User: How can a minibinder grip a surface of strands where greasy side chains lie among serines and exposed backbone groups? The target is the secreted protein NIS1 from Fusarium.

Target: MRFSIAAASTALLALAEARITGIKVPKEIAVGEPFEAIIVRENYIQSVFDSSIVFGYAPEAQYPGTIGQIADSFALGKAESNKVEPLKKKLTIPEGTKGQGLITAALFSIYGASGSPTISEYNVTVTFGDKTSDEYVSSS

Starting binder: DDDDDDEEDEDEEAARRRRRRGLLREMERLLADISGFNPNQRQILAALLRVAKKDFLENDDEEYFRQNAKLFRAFYQRWKKEAEEAEQQ

Predicted structure:
Amino acid sequence: MRFSIAAASTALLALAEARITGIKVPKEIAVGEPFEAIIVRENYIQSVFDSSIVFGYAPEAQYPGTIGQIADSFALGKAESNKVEPLKKKLTIPEGTKGQGLITAALFSIYGASGSPTISEYNVTVTFGDKTSDEYVSSS
Amino acid sequence: DDDDDDEEDEDEEAARRRRRRGLLREMERLLADISGFNPNQRQILAALLRVAKKDFLENDDEEYFRQNAKLFRAFYQRWKKEAEEAEQQ
């Protein structure tokens, strides 16, 4: 039974198509030290070309719905498009950032056969300080 | 003396680099003309250009570079039209 219906449903969800749906980062981040950001991916019915993702950071009081200051940027491309496995990228936040703030991301993609340009934005509230937590928090 | 395939690979690499540089200059030229764009739009285009500049230095993937430039151009043209329409009120 499990291998019949549930496997078929999982196989449909595991089609070759996928998209990025968010990011996860440590709840507390040591500035000046590298940490891993996790790019979350899920099955999707349409094909996606994920071109680039840009990570930023900002003190909470300063963030007006923009990316803030750039932490790093990564080309993705065909090799990292339409995959369901989480993607990990190392980031470092410059020293001098302290207190509650945001890790931000802007993802630039082309959706579907018609080539629809799309920007996706993700934000995660974190605490910048002198230690990096094992606990991760998800973007909204 | 080394008369092997490295010269052929360098010529092809130089051609790809020249084409990518042309796309990069186009993006720079467009970003110089963003009158009427809101701050978020300006930041997004700046981020796309920054990614392209980093990719230009680190990689030799013309297809990726073309697609990134296509995204930049698409967002630019969309927002340029919006800015012109807003000016006419």
């Amino acid at each position: 039974m499990r291998f019949s219906i549930a496997a078929a449903s999982t196989a449909l969800l595991a089609l070759a198509e996928a998209r990025i749906t968010g990011i996860k980062v440590p709840k507390e981040i040591a500035v000046g030290e590298p940490f891993e950001a996790i790019i979350v991916r899920e099955n999707y019915i349409q094909s996606v070309f994920d071109s680039s993702i840009v990570f930023g950071y900002a003190p909470e009081a300063q963030y007006p719905g923009t990316i803030g200051q750039i932490a790093d940027s990564f080309a993705l491309g065909k090799a990292e498009s339409n995959k369901v496995e989480p993607l990990k990228k190392k980031l470092t936040i410059p020293e001098g950032t302290k207190g509650q703030g945001l890790i931000t991301a802007a993802l630039f993609s082309i959706y579907g056969a018609s080539g629809s340009p799309t920007i996706s934005e993700y934000n995660v509230t974190v605490t910048f300080g002198d230690k990096t937590s094992d606990e991760y928090v998800s973007s909204s | 003396d080394d008369d092997d395939d490295d010269e052929e690979d360098e010529d092809e690499e130089a051609a790809r680099r020249r084409r990518r540089r042309g796309l990069l200059r186009e993006m720079e030229r467009l970003l110089a003309d963003i009158s009427g764009f809101n701050p978020n739009q300006r930041q997004i285009l700046a981020a796309l250009l920054r990614v392209a500049k980093k990719d230009f230095l680190e990689n030799d993937d013309e297809e990726y570079f073309r697609q990134n430039a296509k995204l930049f151009r698409a967002f630019y043209q969309r927002w340029k039209k919006e800015a012109e329409e807003a000016e006419q009120q």

Model: It has to cover the hydrophobic groups while giving buried polar ones hydrogen-bond partners. This binder uses its second helix, including Ile44, Leu48 and Val51, and its third, including Tyr64, Leu71 and Phe75. All structures and binding effects here are computed predictions, not measurements. Each design builds on the best design so far, and only predicted gains carry forward.

User: What's the likely effect of Y64E/A74L? Binder Tyr64 touches target Phe49, Ala75 and Gly77 and hydrogen-bonds to Ser51 and Ser52; binder Ala74 meets target Pro117.

Model: A predicted loss in binding. Glu64 reaches the backbone of target Lys78 but gives up the serine bonds, while Leu74 stays on the proline. Neither mutation can be blamed alone.

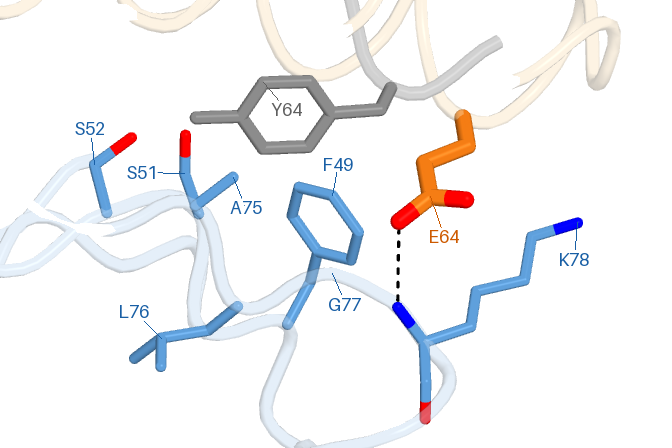
Y64E, with the old side chain gray, the new one orange, and target residues including Phe49, Ser52 and Lys78 blue. Each close-up shows one of several predicted models, with close polar atoms joined by dashes; the text goes by what most predictions agree on, which may be fewer bonds.

User: After K54R/Y64R/L71V, does binding go down? Besides the tyrosine, this changes Lys54, which has no steady partner, and Leu71, which lies against target Phe108, Ser109, Ile110 and Pro117.

Model: Yes, predicted binding falls sharply. No reliable bound arrangement emerges, so contacts cannot explain why.

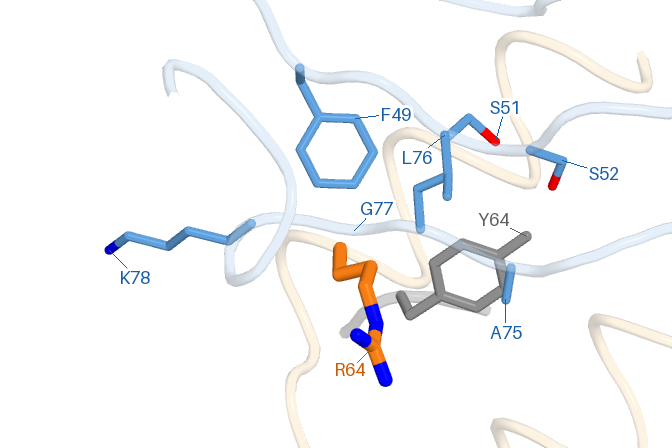
Y64R near target Phe49, Ser51 and Lys78.

User: Does K54R/F75I make a better or worse binder? Lys54 is unpartnered, while Phe75 covers target Phe108, Pro117, Thr118 and Ile119.

Model: A worse one, as modelled. Arg54 gains a salt bridge to target Asp72, but Ile75 leaves target Pro117 and Thr118, and binder Tyr64 loses a hydrogen bond. Together, those losses may outweigh the bridge.

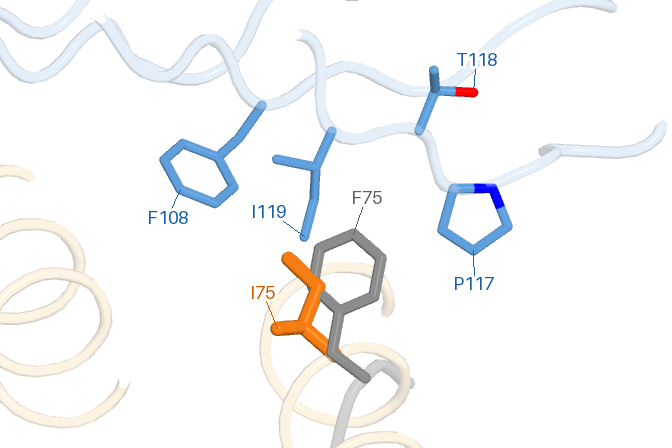
F75I beside target Phe108, Pro117 and Ile119.

User: Is Q43R/K53R/N68K an improvement over the best design so far? Gln43 hydrogen-bonds to the backbone of target Gly68, Lys53 has no lasting contact, and Asn68 bonds to target Ser51 and Ser52.

Model: No, it's a large predicted step backward. The binder cannot be placed with confidence, leaving the cause open.

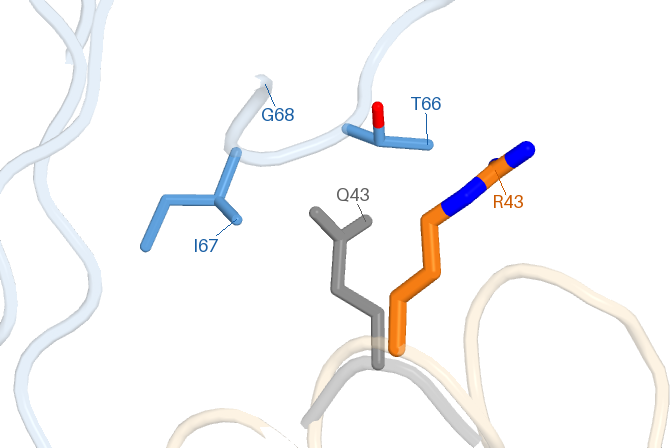
Q43R, laid onto the earlier design's pose, near target Thr66, Ile67 and Gly68.

User: What's the likely effect of A47V/L71M? Ala47 rests on target Val54, and Leu71 on the patch around target Phe108.

Model: Binding is predicted to weaken. Val47 keeps its partner, but Met71 misses target Ser109, and binder Tyr64 and Phe75 also shed contacts. The third helix may sit less snugly.

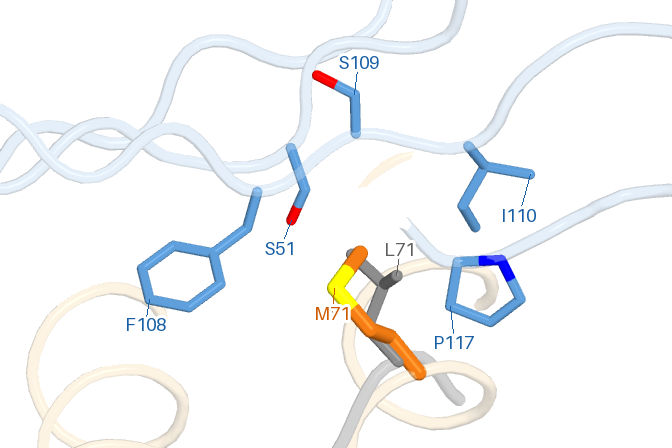
L71M beside target Phe108, Ser109 and Ile110.

User: After D55I/L71I, does binding drop? Asp55 only grazes target Ala75, and Leu71 spans target Phe108 to Ile110, plus Pro117.

Model: No, it is predicted to rise, so both mutations carry forward. Ile55 settles against target Ala75, while Ile71 keeps all those partners except the proline. Replacing a charge with hydrocarbon beside alanine's methyl group plausibly helps, though neither mutation is isolated.

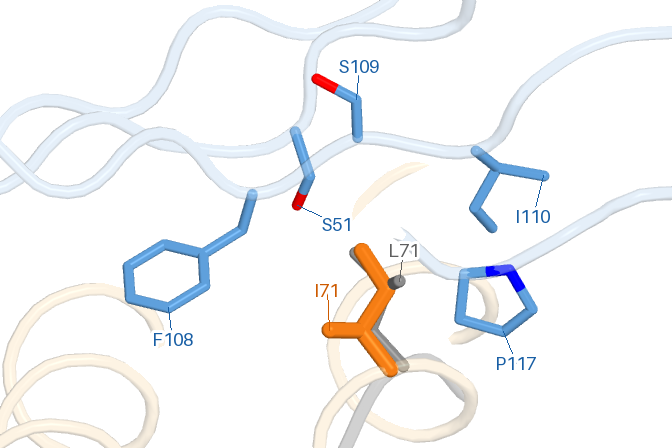
L71I among target Phe108, Ile110 and Pro117.

User: Does R42Y/I71V make it better or worse? Arg42 has no stable contact; Ile71 touches target Phe108, Ser109 and Ile110.

Model: Much worse, by prediction. Tyr42 finds no partner and Val71 loses target Ser109. Binder Lys54 also loses a salt bridge to target Asp72, present in the best design so far. These shifts don't clearly explain so large a drop.

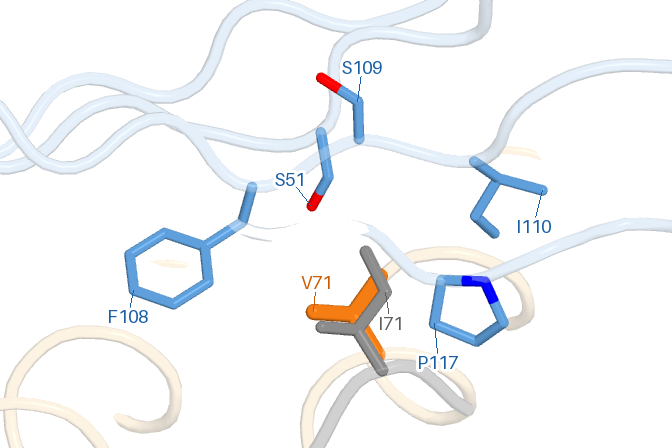
I71V beside target Phe108, Ser109 and Ile110.

User: Is V51Y/E63I an improvement? Val51 nestles against target Ser52, Ser73 and Ala75, and Glu63 against target Phe49.

Model: No, it's a major computed setback, with no dependable complex. Tyrosine may be too bulky for the valine's space, though E63I could contribute.

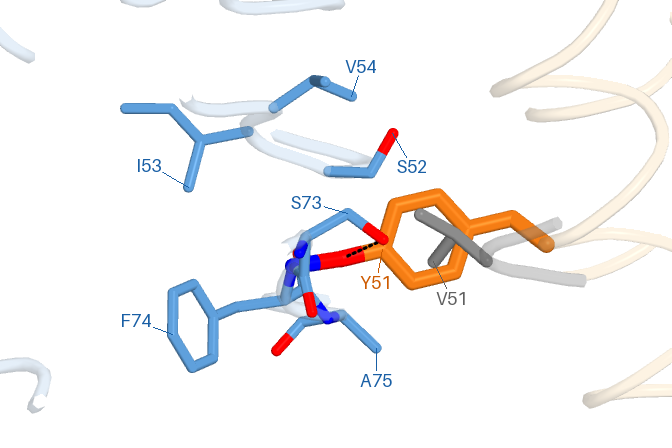
V51Y near target Ser52, Ser73 and Ala75.

User: What should I expect from A47I/K54Q/I71V? Ala47 meets target Val54, Lys54 pairs with target Asp72, and Ile71 covers target Phe108.

Model: A large loss in binding is expected. The binder's placement is uncertain, so crowding at position 47 and removal of the charge pair are only possibilities.

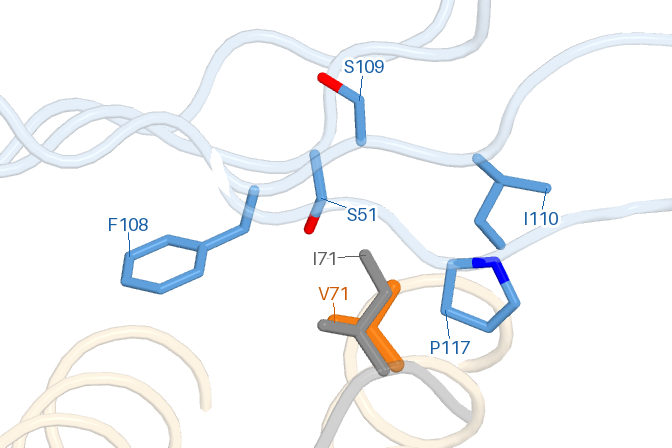
I71V near target Ser51, Phe108 and Ile110.

User: After N40S/L48E/K54F, does binding go down? Asn40 hydrogen-bonds to the target backbone from Gly65 to Ile67, Leu48 touches target Phe108, and Lys54 holds its salt bridge.

Model: Yes, steeply in the prediction. Ser40 keeps only part of the backbone bonding, and Phe54 loses the bridge. Glu48 bonds to target Ser52 but puts a charge against target Phe108, probably a costly place to shed water.

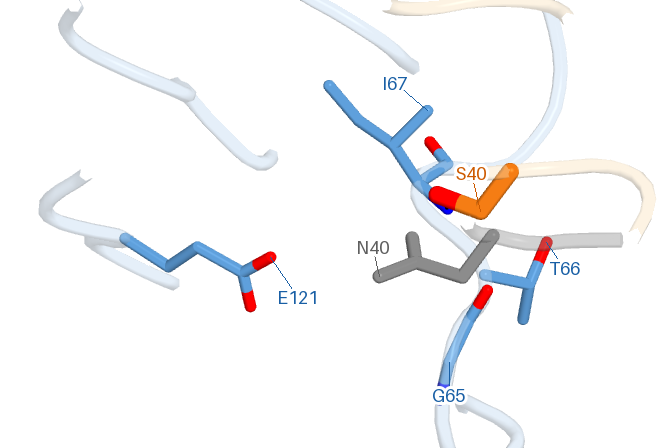
N40S beside target Gly65, Thr66 and Ile67.

User: Is the binder better or worse with A47S/L48F/I71H? Ala47 contacts target Val54, while Leu48 and Ile71 share target Phe108.

Model: Far worse, as computed, and without a trustworthy pose. Added polarity and bulk may both disturb this hydrophobic centre.

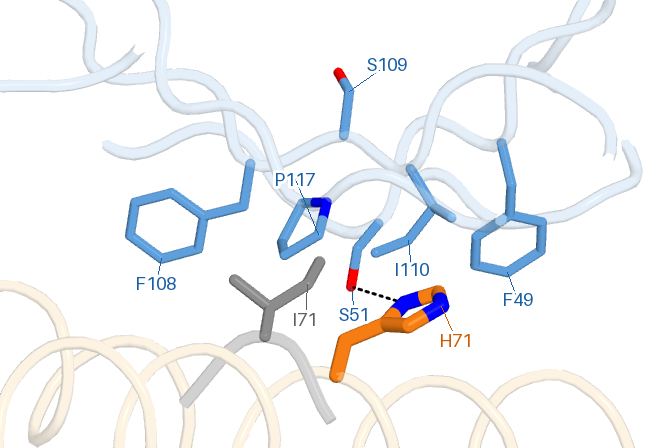
I71H among target Phe49, Phe108 and Ile110.

User: Does I44V/Y64E improve on the best design so far? Ile44 touches target Phe108; Tyr64 meets target Ser51 and Ala75 and bonds to Ser52.

Model: No, predicted binding is much weaker. Val44 shifts to target Ile67 and Ile70, Glu64 reaches target Phe49 and Lys78, and binder Lys54 loses its bridge. The binder may be settling less favorably overall.

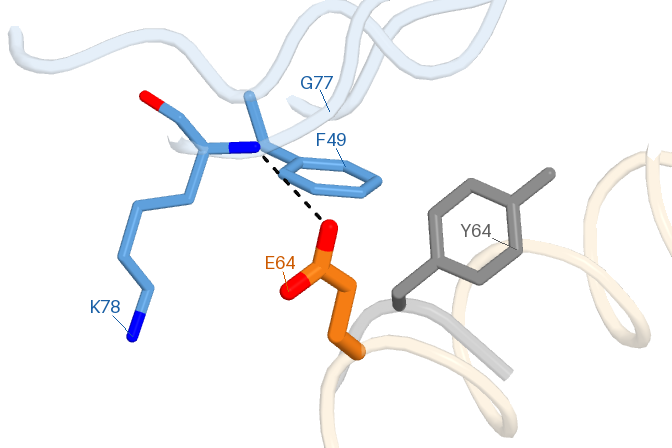
Y64E, with the old binder laid onto the new pose, near target Phe49, Gly77 and Lys78.

User: What's the likely effect of E63D/F75Y? Glu63 leans on target Phe49, and Phe75 on target Pro117 through Ile119.

Model: No real change is predicted, so neither is kept. Tyr75 adds a hydrogen bond to the backbone of target Ile119, while Asp63 leaves target Phe49. The effects may cancel.

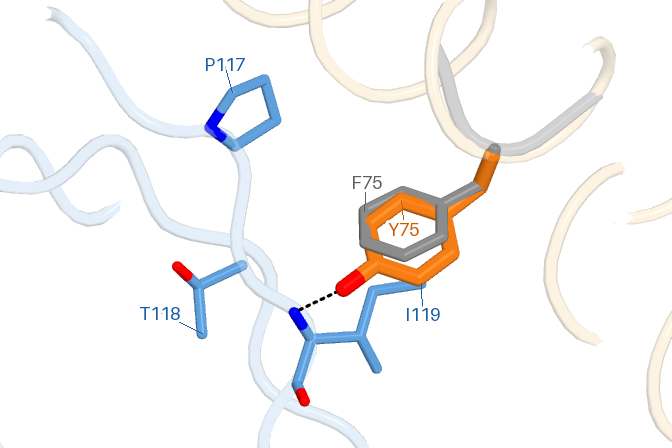
F75Y beside target Pro117, Thr118 and Ile119.

User: Does binding fall after N40H/I71W? Asn40 holds the target's Gly65 loop, and Ile71 its Phe108 strand.

Model: Yes, a severe fall is predicted, with no convincing bound structure. Tryptophan may overfill the centre, and histidine may not reproduce asparagine's backbone bonds.

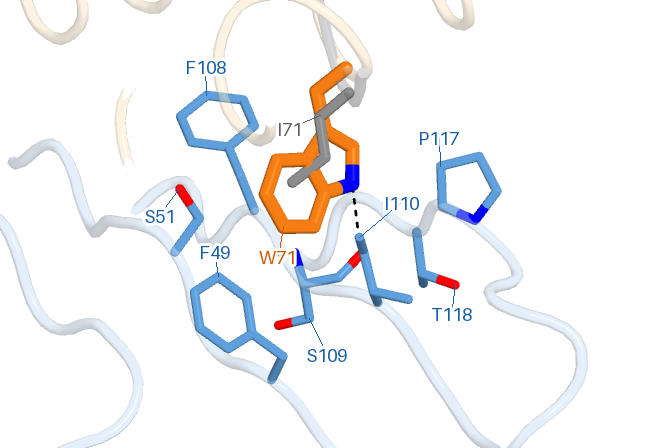
I71W near target Phe108, Ile110 and Pro117.

User: Does N68S/K70E/F75L give a better or worse binder? Asn68 bonds to target Ser52, Lys70 touches target Ile110 and bonds to the Gly115 backbone, and Phe75 covers target Pro117 through Ile119.

Model: A much worse one is expected. Ser68 switches to target Ser51, and Leu75 meets target Phe108 and Ile119. Glu70 loses the backbone bond, probably because it cannot donate as lysine does, which may contribute.

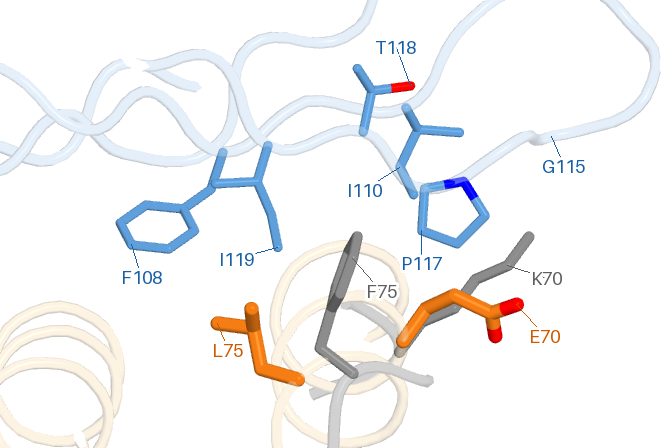
F75L and K70E near target Ile110, Gly115 and Ile119.

User: Is Q43R/Y64E/I71V an improvement? Gln43 bonds to target Gly68, Tyr64 to target Ser52, and Ile71 lies along target Phe108 to Ile110.

Model: Yes, a predicted improvement, and all three carry forward. Arg43 keeps its bond and adds contact with target Ile70. Glu64 lies against target Phe49, Gly77 and Lys78, bonding to the lysine's backbone, and Val71 meets target Ser51, Phe108 and Ile110. Each mutation also appears in losing designs, so its value probably depends on the accompanying changes.

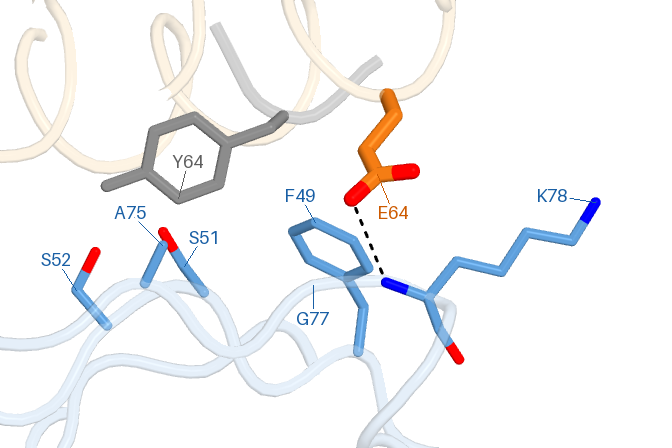
Y64E beside target Phe49, Gly77 and Lys78.

User: What's the likely effect of N68H/F75V? Asn68 now touches target Phe49 and bonds to Ser51; Phe75 covers target Phe108 and Pro117 through Ile119.

Model: A modelled gain in binding, and both are kept. His68 preserves those contacts and also rests against target Ser51, while Val75 retains target Phe108 and Ile119. Histidine's ring may fit this partly polar spot well, but the credit cannot be divided.

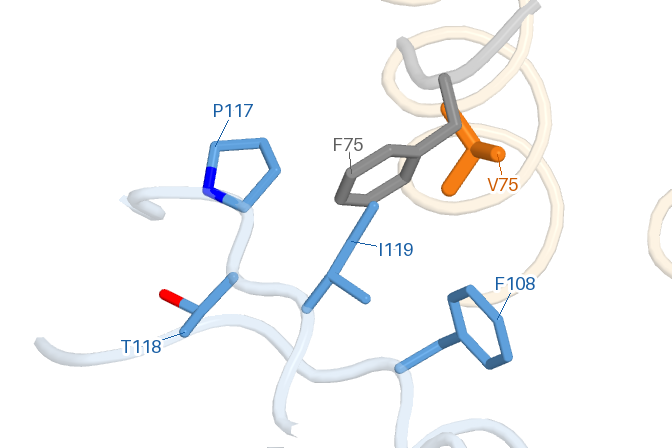
F75V near target Phe108, Pro117 and Ile119.

User: After D61Q/E64Y/R78Q, does binding go down? Asp61, in a binder loop, forms a salt bridge with target Lys78, Glu64 bonds to that lysine's backbone, and binder Arg78 touches target Ile119.

Model: Yes, modelled binding drops greatly, and no clear pose remains. Removing both acids near the target lysine is a plausible cause, though R78Q may matter too.

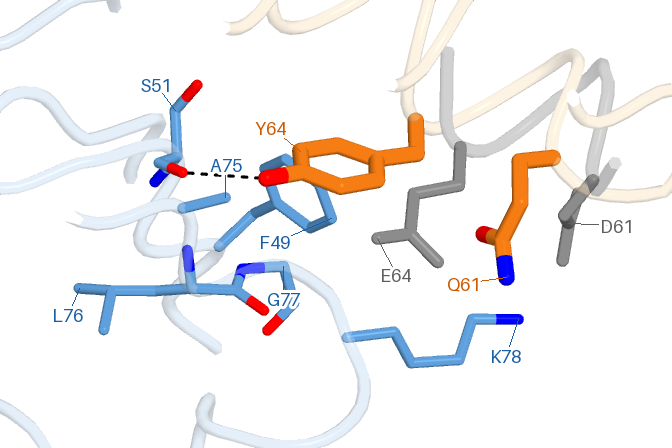
E64Y and D61Q near target Phe49, Gly77 and Lys78.

User: Which design is best overall, and what does this target want?

Model: The best carries Q43R/D55I/Y64E/N68H/L71V/F75V. Its interface is confidently modelled, and it is predicted to bind far better than the start.

Final binder: DDDDDDEEDEDEEAARRRRRRGLLREMERLLADISGFNPNQRRILAALLRVAKKIFLENDDEEEFRQHAKVFRAVYQRWKKEAEEAEQQ

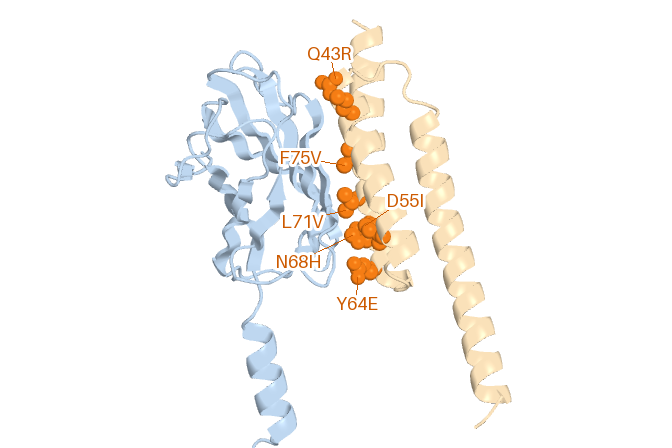
The final complex, with the target pale blue, the binder pale orange and side chains that differ from the start as orange spheres.

The predictions favor an aliphatic centre: binder Ile44, Leu48, Val71 and Val75 around target Phe108, small Ala47 against target Val54, and Val51 and Ile55 over target Ala75.

Around it, they favor side chains that hydrogen-bond to target backbone, namely binder Asn40, Arg43, Glu64 and Lys70. Binder His68 offers a polar ring to target Phe49 and Ser51, and binder Asp61 an acid to target Lys78.

They disfavor designs with rings at binder positions 51 or 71, larger residues at 47, a charge at 48, or loss of the acids at 61 and 64. Because every mutation comes in company, these preferences are inferences, best judged in combination.